# Side-chain preferences of a minibinder against a DUF4440 domain-containing protein

The target is a DUF4440 domain-containing protein: MDTEIRQLEEALRIAMLTSDVAALDGLIADALIFVGPSGEVFGKQDDLALHRSGRQKLSMAEWQSVEIALHDQTAVALTTADLAGTFDGAAFSGRFRYCRFWGKTDGVWQVLGGSVVALPPAMETIA

The starting design is a 93-residue minibinder: MLEEFKEKLKEFAKDDPEEYLEALKKALKDVEEGKGSIVKVNEEKGFVFYINKESVIAVLYFMDGKRLREIGEKLSIEEAKKFLEEMIKILEQ

Backbone model:
């Protein structure tokens, strides 16, 4: 059972949704390498700055699925997320797929790196 | 959300309240001291607190049918102290 990584993914969801910079600081490794949906590469301070500045503000973040491959002191979390919010004042919403690499150092799990891609919209059932 | 945490905690602690009580007391101490820590209880049904000096993220986890569920909540330091004190009092009764 990969419960520890699922708990960390939920903690990360809450931290992202609330722009909790202190929590993100603890969940993300200092040497983070992350690839955004447009292929841009950014580090931990870039990510924290988006939240701290309010340039990215989520109004909704739902983990639709979390799939985990655990290997000793590392894990890959494949998280399919529905997100909504604003980026630089522009509203956005969509479905995304995160591939996050978690690593455990001195008993503490942190995101070491990963990527996110935008997915086609989910098939919506007409109400 | 905190009400769901309270209800589930009382349910989880019925069989072994001491384990949960010890974790709650540790979490309260860590929150009061302003030190970062992670306090976790029980592998299958319980909670984990991710504590930093400005806030606490609490994650409740349990089985819902055959699927493990995770429900997170952000608490300010003051909300966390109040919640932890209330739950300790309830479990000591």
């Amino acid at each position: 059972m990969d419960t520890e990584i699922r708990q960390l993914e939920e903690a990360l969801r809450i931290a992202m949704l609330t722009s909790d910079v202190a929590a993100l600081d603890g969940l993300i490794a200092d040497a983070l390498i992350f690839v955004g949906p447009s292929g841009e590469v950014f580090g931990k301070q870039d990510d924290l700055a988006l939240h701290r500045s309010g340039r990215q503000k989520l109004s909704m973040a739902e983990w639709q699925s979390v799939e985990i491959a655990l290997h000793d002191q590392t894990a890959v979390a494949l998280t399919t997320a529905d997100l909504a919010g604003t980026f630089d004042g522009a509203a956005f919403s969509g479905r995304f797929r995160y591939c996050r690499f978690w690593g455990k150092t001195d008993g503490v799990w942190q995101v070491l790196g990963g990527s996110v891609v935008a997915l086609p919209p989910a098939m919506e059932t007409i109400a | 959300m905190l009400e769901e945490f309270k209800e589930k905690l009382k349910e989880f602690a019925k069989d072994d309240p001491e384990e949960y009580l010890e974790a709650l007391k540790k979490a309260l101490k860590d929150v009061e001291e302003g030190k970062g820590s992670i306090v976790k209880v029980n592998e299958e049904k319980g909670f984990v607190f991710y504590i930093n000096k400005e806030s606490v993220i609490a994650v409740l986890y349990f089985m819902d049918g055959k699927r493990l569920r995770e429900i997170g909540e952000k608490l300010s330091i003051e909300e966390a102290k109040k919640f932890l004190e209330e739950m300790i009092k309830i479990l000591e009764q």

The site is largely helical, spanning target residues T3 to L27, with D20 in a loop. The binder covers it with four β-strands and their loops. All structures and binding effects described here come from computation rather than measurement. Each round mutates the best design so far and is compared with it; mutations are carried forward only where stated.

## 1. Y50L/E70L

Leucines replace binder Y50, which rests on target L8 and A11, and binder E70, which meets target R6 and E10. Modeling suggests that the pair greatly loosens binding. No reliable pose emerges, and the loss cannot be assigned to either mutation.

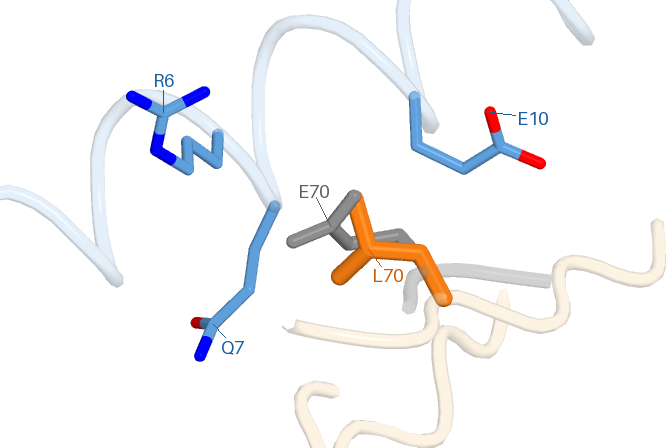
E70L beside target R6, Q7 and E10, with the old side chain gray, the new one orange and target residues blue. Dashes in these pictures mark polar contacts in a single prediction; only those that persist from model to model count as bonds in the text.

## 2. Y50F/V59K

Binder Y50 loses its hydroxyl, while V59, lying against target Q7, E10 and A11, becomes lysine. The predicted association weakens sharply. The binder's placement is uncertain; burying a charge at 59 may be costly, but that mutation is not isolated.

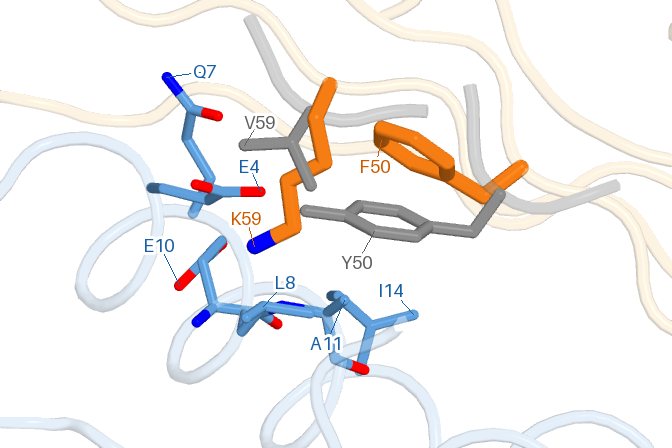
Y50F/V59K overlaid on the earlier pose, near target Q7, L8, E10 and A11.

## 3. L68E

Binder L68, on the fourth strand, touches target T3. With glutamate there, the computed affinity rises. E68 forms a salt bridge with target R6, suggesting that charge pairing is worth more here than a nonpolar contact. L68E is carried forward.

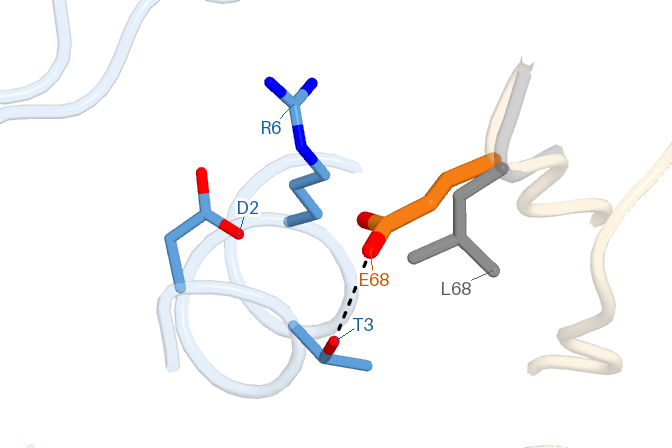
L68E beside target D2, T3 and R6.

## 4. N52T

Binder loop residue N52 leans on target A22. Bearing threonine instead, the binder is predicted to bind about as strongly. T52 keeps the same partner, apparently adding little in this setting, and the mutation is set aside.

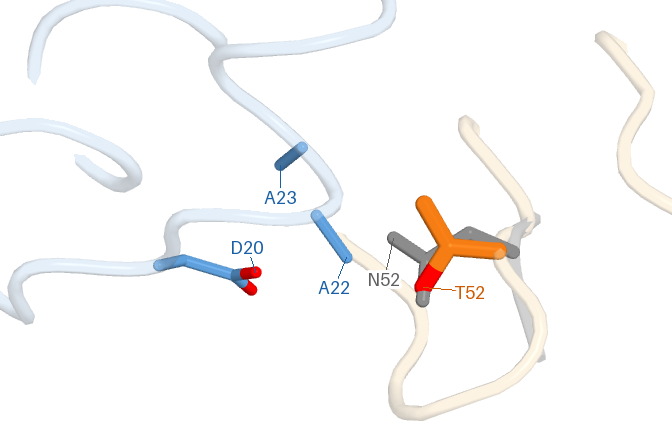
N52T with target D20, A22 and A23.

## 5. Y50N

Asparagine replaces binder Y50, the second-strand residue against target L8 and A11. This is expected to weaken the complex severely. No dependable pose results; a small polar amide probably cannot replace the ring on this nonpolar surface.

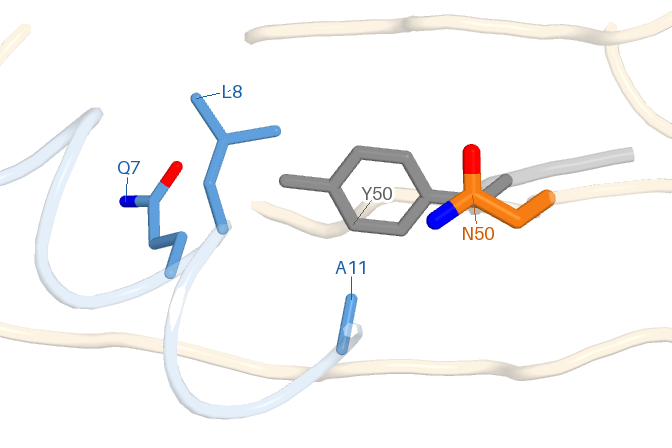
Y50N superimposed on the earlier pose, beside target Q7, L8 and A11.

## 6. V48F

Binder V48, also on the second strand, contacts target Q7. Under V48F, the modeled interface becomes weaker. F48 reaches target Q7 and L8, while binder Y50 leaves L8 and A11 for A23, G26 and a hydrogen bond to the L27 backbone. Binder V59 also loses target A11, so the rigid ring may disrupt its neighbors' packing.

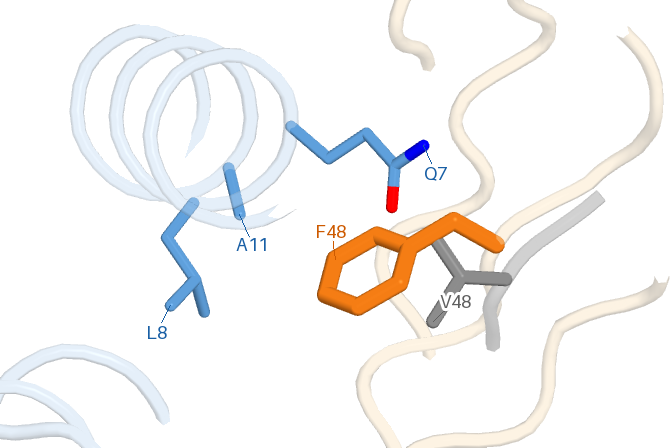
V48F facing target Q7, L8 and A11.

## 7. E43F/N52Y

Two binder loop residues become aromatic: E43, which grazes target T3, and N52, which contacts target A22. The model suggests much looser binding. It gives no trustworthy arrangement, so crowding by either ring remains a conjecture.

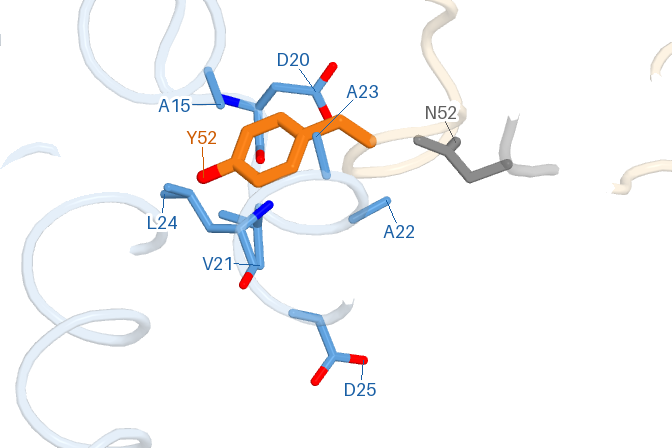
N52Y laid onto the earlier pose, near target A15 and D20 through D25.

## 8. E54V/I57L

Valine replaces binder E54, beside target A22, and leucine replaces I57, nestled among target A11, I14, A15 and A23. The computed association weakens greatly, leaving no well-defined pose. The nonpolar patch may require isoleucine's shape, although E54V could also be responsible.

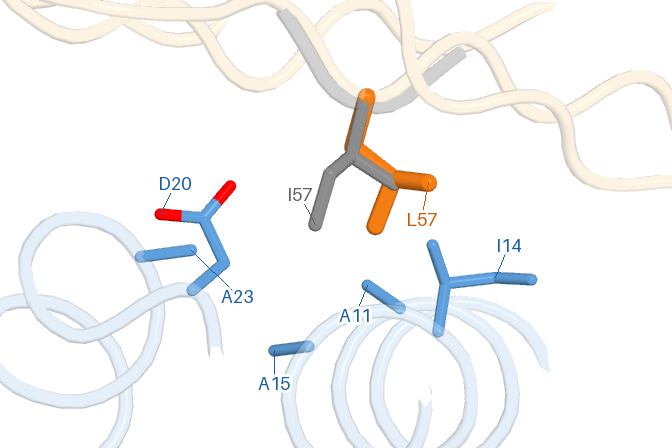
I57L overlaid on the earlier pose, among target A11, I14, A15 and A23.

## 9. S55N/Y61F

Binder S55 hydrogen-bonds to target D20, and binder Y61 lies against target Q7. With both mutated, the predicted affinity falls steeply. N55 only brushes D20, whereas F61 keeps Q7 and adds target T3. The lost hydrogen bond is the likelier cause, though the effects are not separated.

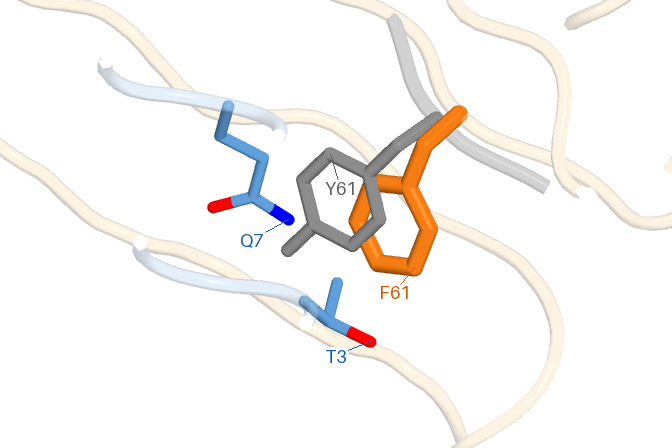
Y61F beside target T3 and Q7.

## 10. K74A

Binder K74 lies along target T18 and forms a salt bridge with D20. Bearing alanine there, the binder is expected to bind far less strongly. A74 scarcely reaches target I14 and T18, which suggests that lysine's length and charge secure this end of the interface.

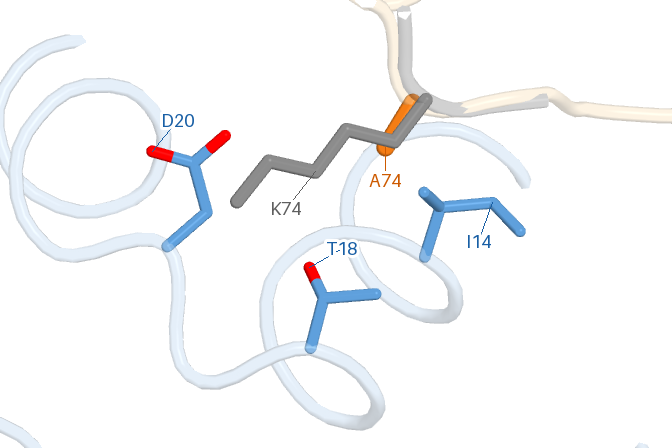
K74A with target I14, T18 and D20.

## 11. N42G/V48M

Binder loop residue N42, which has no stable target contact, becomes glycine, and V48, against target Q7, becomes methionine. The pair is expected to strengthen the complex. G42 still lacks a steady partner, but M48 spans target Q7 and L8. Binder Y50 gives up target A11, settles against L27 and hydrogen-bonds to the G26 and L27 backbone. Flexible methionine plausibly fits where phenylalanine does not, although glycine may contribute. Both mutations are carried forward.

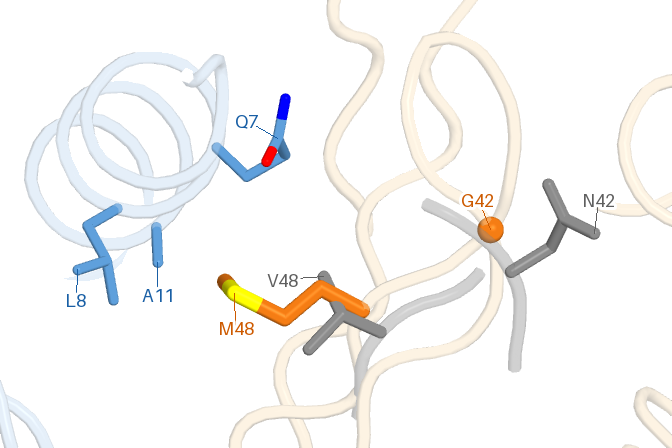
N42G/V48M, shown with target Q7, L8 and A11.

## 12. E68L

Binder E68, paired with target R6, reverts to leucine. The predicted interface becomes weaker. L68 touches target T3 and R6 but cannot form the salt bridge, supporting the view that charge matters here.

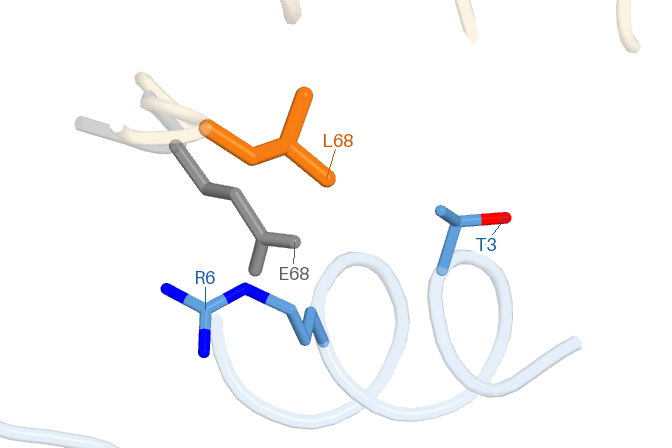
E68L beside target T3 and R6.

## 13. E68R

Arginine reverses the charge of binder E68, the partner of target R6. Modeling suggests that this loosens binding drastically. No convincing pose is found, plausibly because the two arginines repel each other.

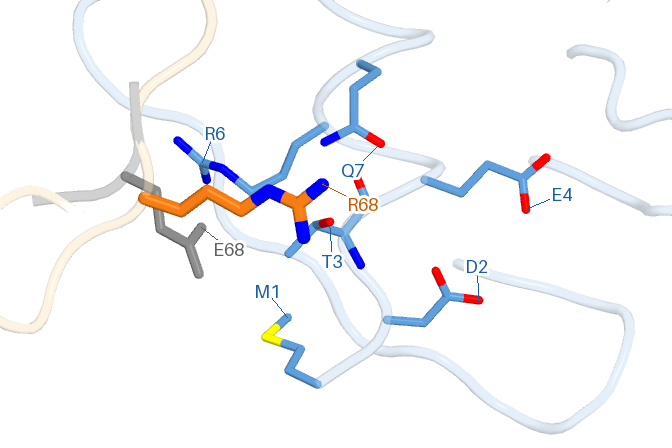
E68R superimposed on the earlier pose, near target T3, E4, R6 and Q7.

## 14. S55H

Histidine replaces binder S55, the loop residue hydrogen-bonded to target D20. The modeled association is much weakened. H55 hardly meets D20, binder V59 loses target A11, and binder E70 loses a salt bridge to target R6. Despite a new hydrogen bond from binder K74 to target T18, the larger side chain seems to unsettle the wider interface.

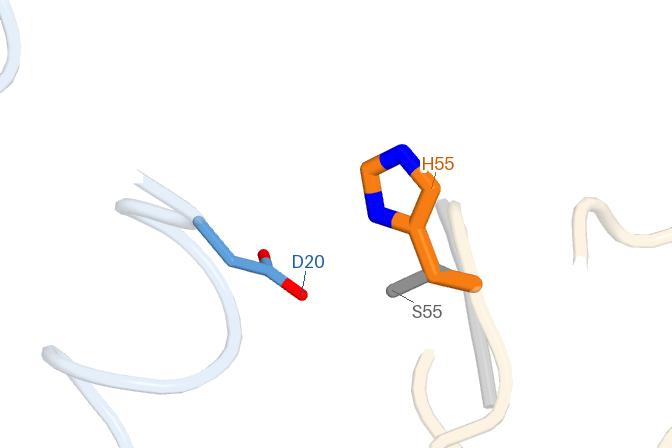
S55H beside target D20.

## 15. V59H

Binder V59, on the third strand, sits against target Q7, E10 and A11. With histidine there, the computed affinity drops sharply. The binder cannot be placed reliably, perhaps because a polar ring does not fit so close to the helix.

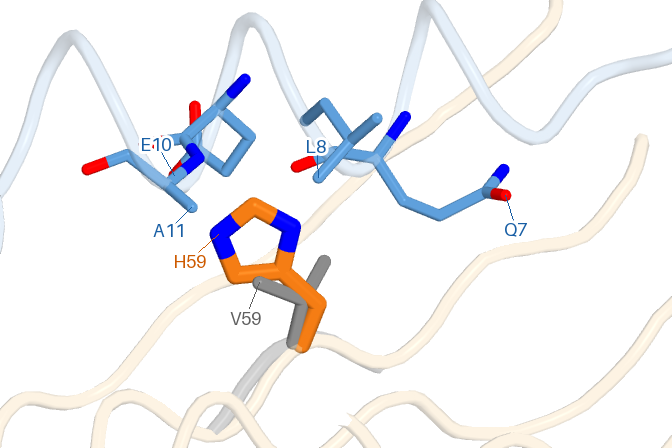
V59H laid onto the earlier pose, facing target Q7, L8, E10 and A11.

## 16. M48I/Y50K

Binder M48 covers target Q7 and L8, while Y50 engages target L8, A23, G26 and L27. Bearing isoleucine and lysine respectively, the binder is predicted to bind far less strongly. Its pose is unresolved. Losing tyrosine's ring and hydrogen bonds is a plausible cause, but M48I may share the blame.

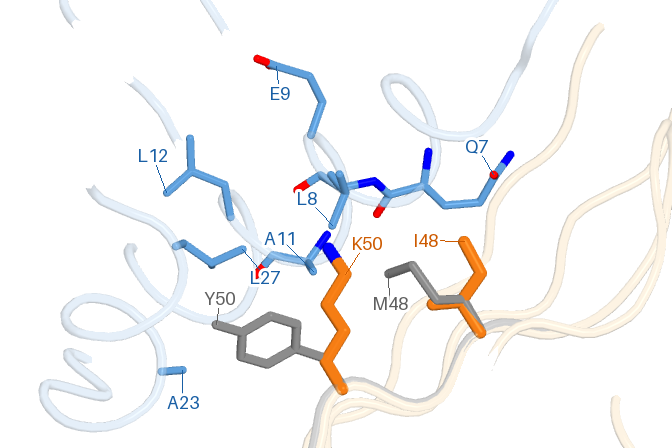
M48I/Y50K overlaid on the earlier pose, near target Q7, L8, A23 and L27.

## 17. M48I/E68P

Isoleucine again replaces binder M48, over target Q7 and L8, and proline replaces E68, opposite target R6. Together they are expected to weaken the complex. I48 retains only Q7, and P68 touches R6 without a salt bridge. Binder Y50 returns to target A11, losing its L27 packing and backbone hydrogen bonds, while binder Y61 gains target T3. Either mutation could explain the decline.

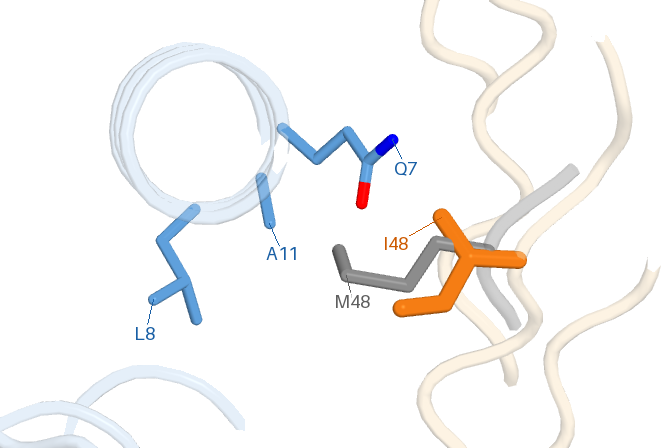
M48I facing target Q7, L8 and A11.

## 18. N52T

Binder N52, still against target A22, becomes threonine, now alongside G42 and M48. The modeled interface becomes stronger. T52 contacts both target A22 and A23, whose methyl groups may suit its own. The contrast with round 4 suggests that the benefit depends on the intervening mutations. N52T is carried forward.

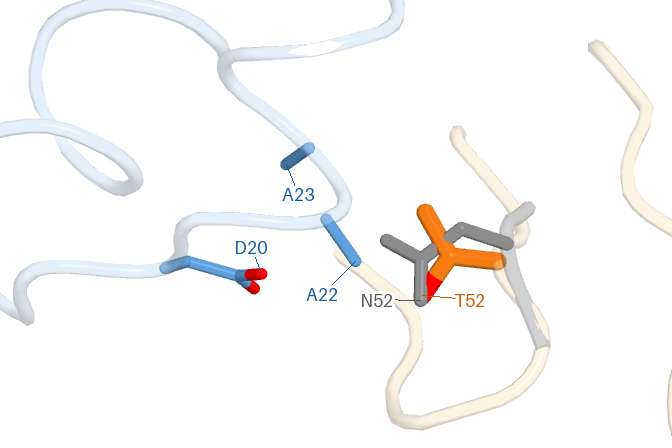
N52T beside target D20, A22 and A23.

## 19. V59N

Asparagine replaces binder V59 against target Q7, E10 and A11. The model suggests far looser binding and offers no reliable pose. Since the two residues are similar in size, valine's nonpolar, β-branched character probably matters.

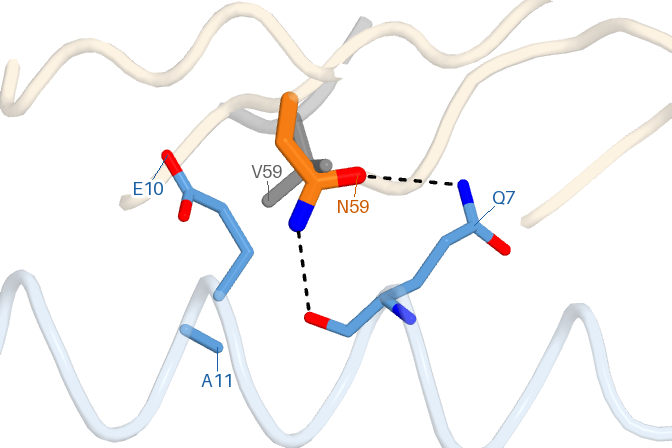
V59N with target Q7, E10 and A11.

## The final design and what the target favors

The best design overall comes from round 18 and carries N42G/V48M/N52T/L68E. It is predicted to bind far better than the start, with a confidently modeled interface.

Final sequence: MLEEFKEKLKEFAKDDPEEYLEALKKALKDVEEGKGSIVKVGEEKGFMFYITKESVIAVLYFMDGKREREIGEKLSIEEAKKFLEEMIKILEQ

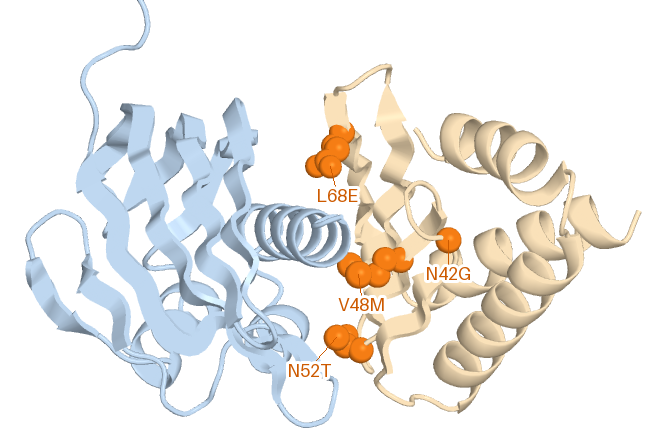
The final complex, with the target pale blue, the binder pale orange and side chains that differ from the start as orange spheres.

The predictions favor a closely fitted, largely nonpolar center. Binder position 59 suits valine against target Q7, E10 and A11, and position 50 suits tyrosine, which combines packing on target L8, A23 and L27 with backbone hydrogen bonds. Flexible methionine at 48 and isoleucine at 57, over target A11, I14 and A15, are also favored, though the evidence comes from paired mutations. With G42 and M48 present, threonine at 52 suits target A22 and A23.

At the ends of the site, the predictions favor complementary polar groups: binder glutamates at 68 and 70 beside target R6, though 70 is never varied alone, and a small hydrogen-bonding serine at 55 with a long, positive lysine at 74 beside target D20. They disfavor polar or charged residues at binder position 59, phenylalanine at 48, loss of the ring at 50, larger side chains at 55, truncation at 74 and a positive charge at 68.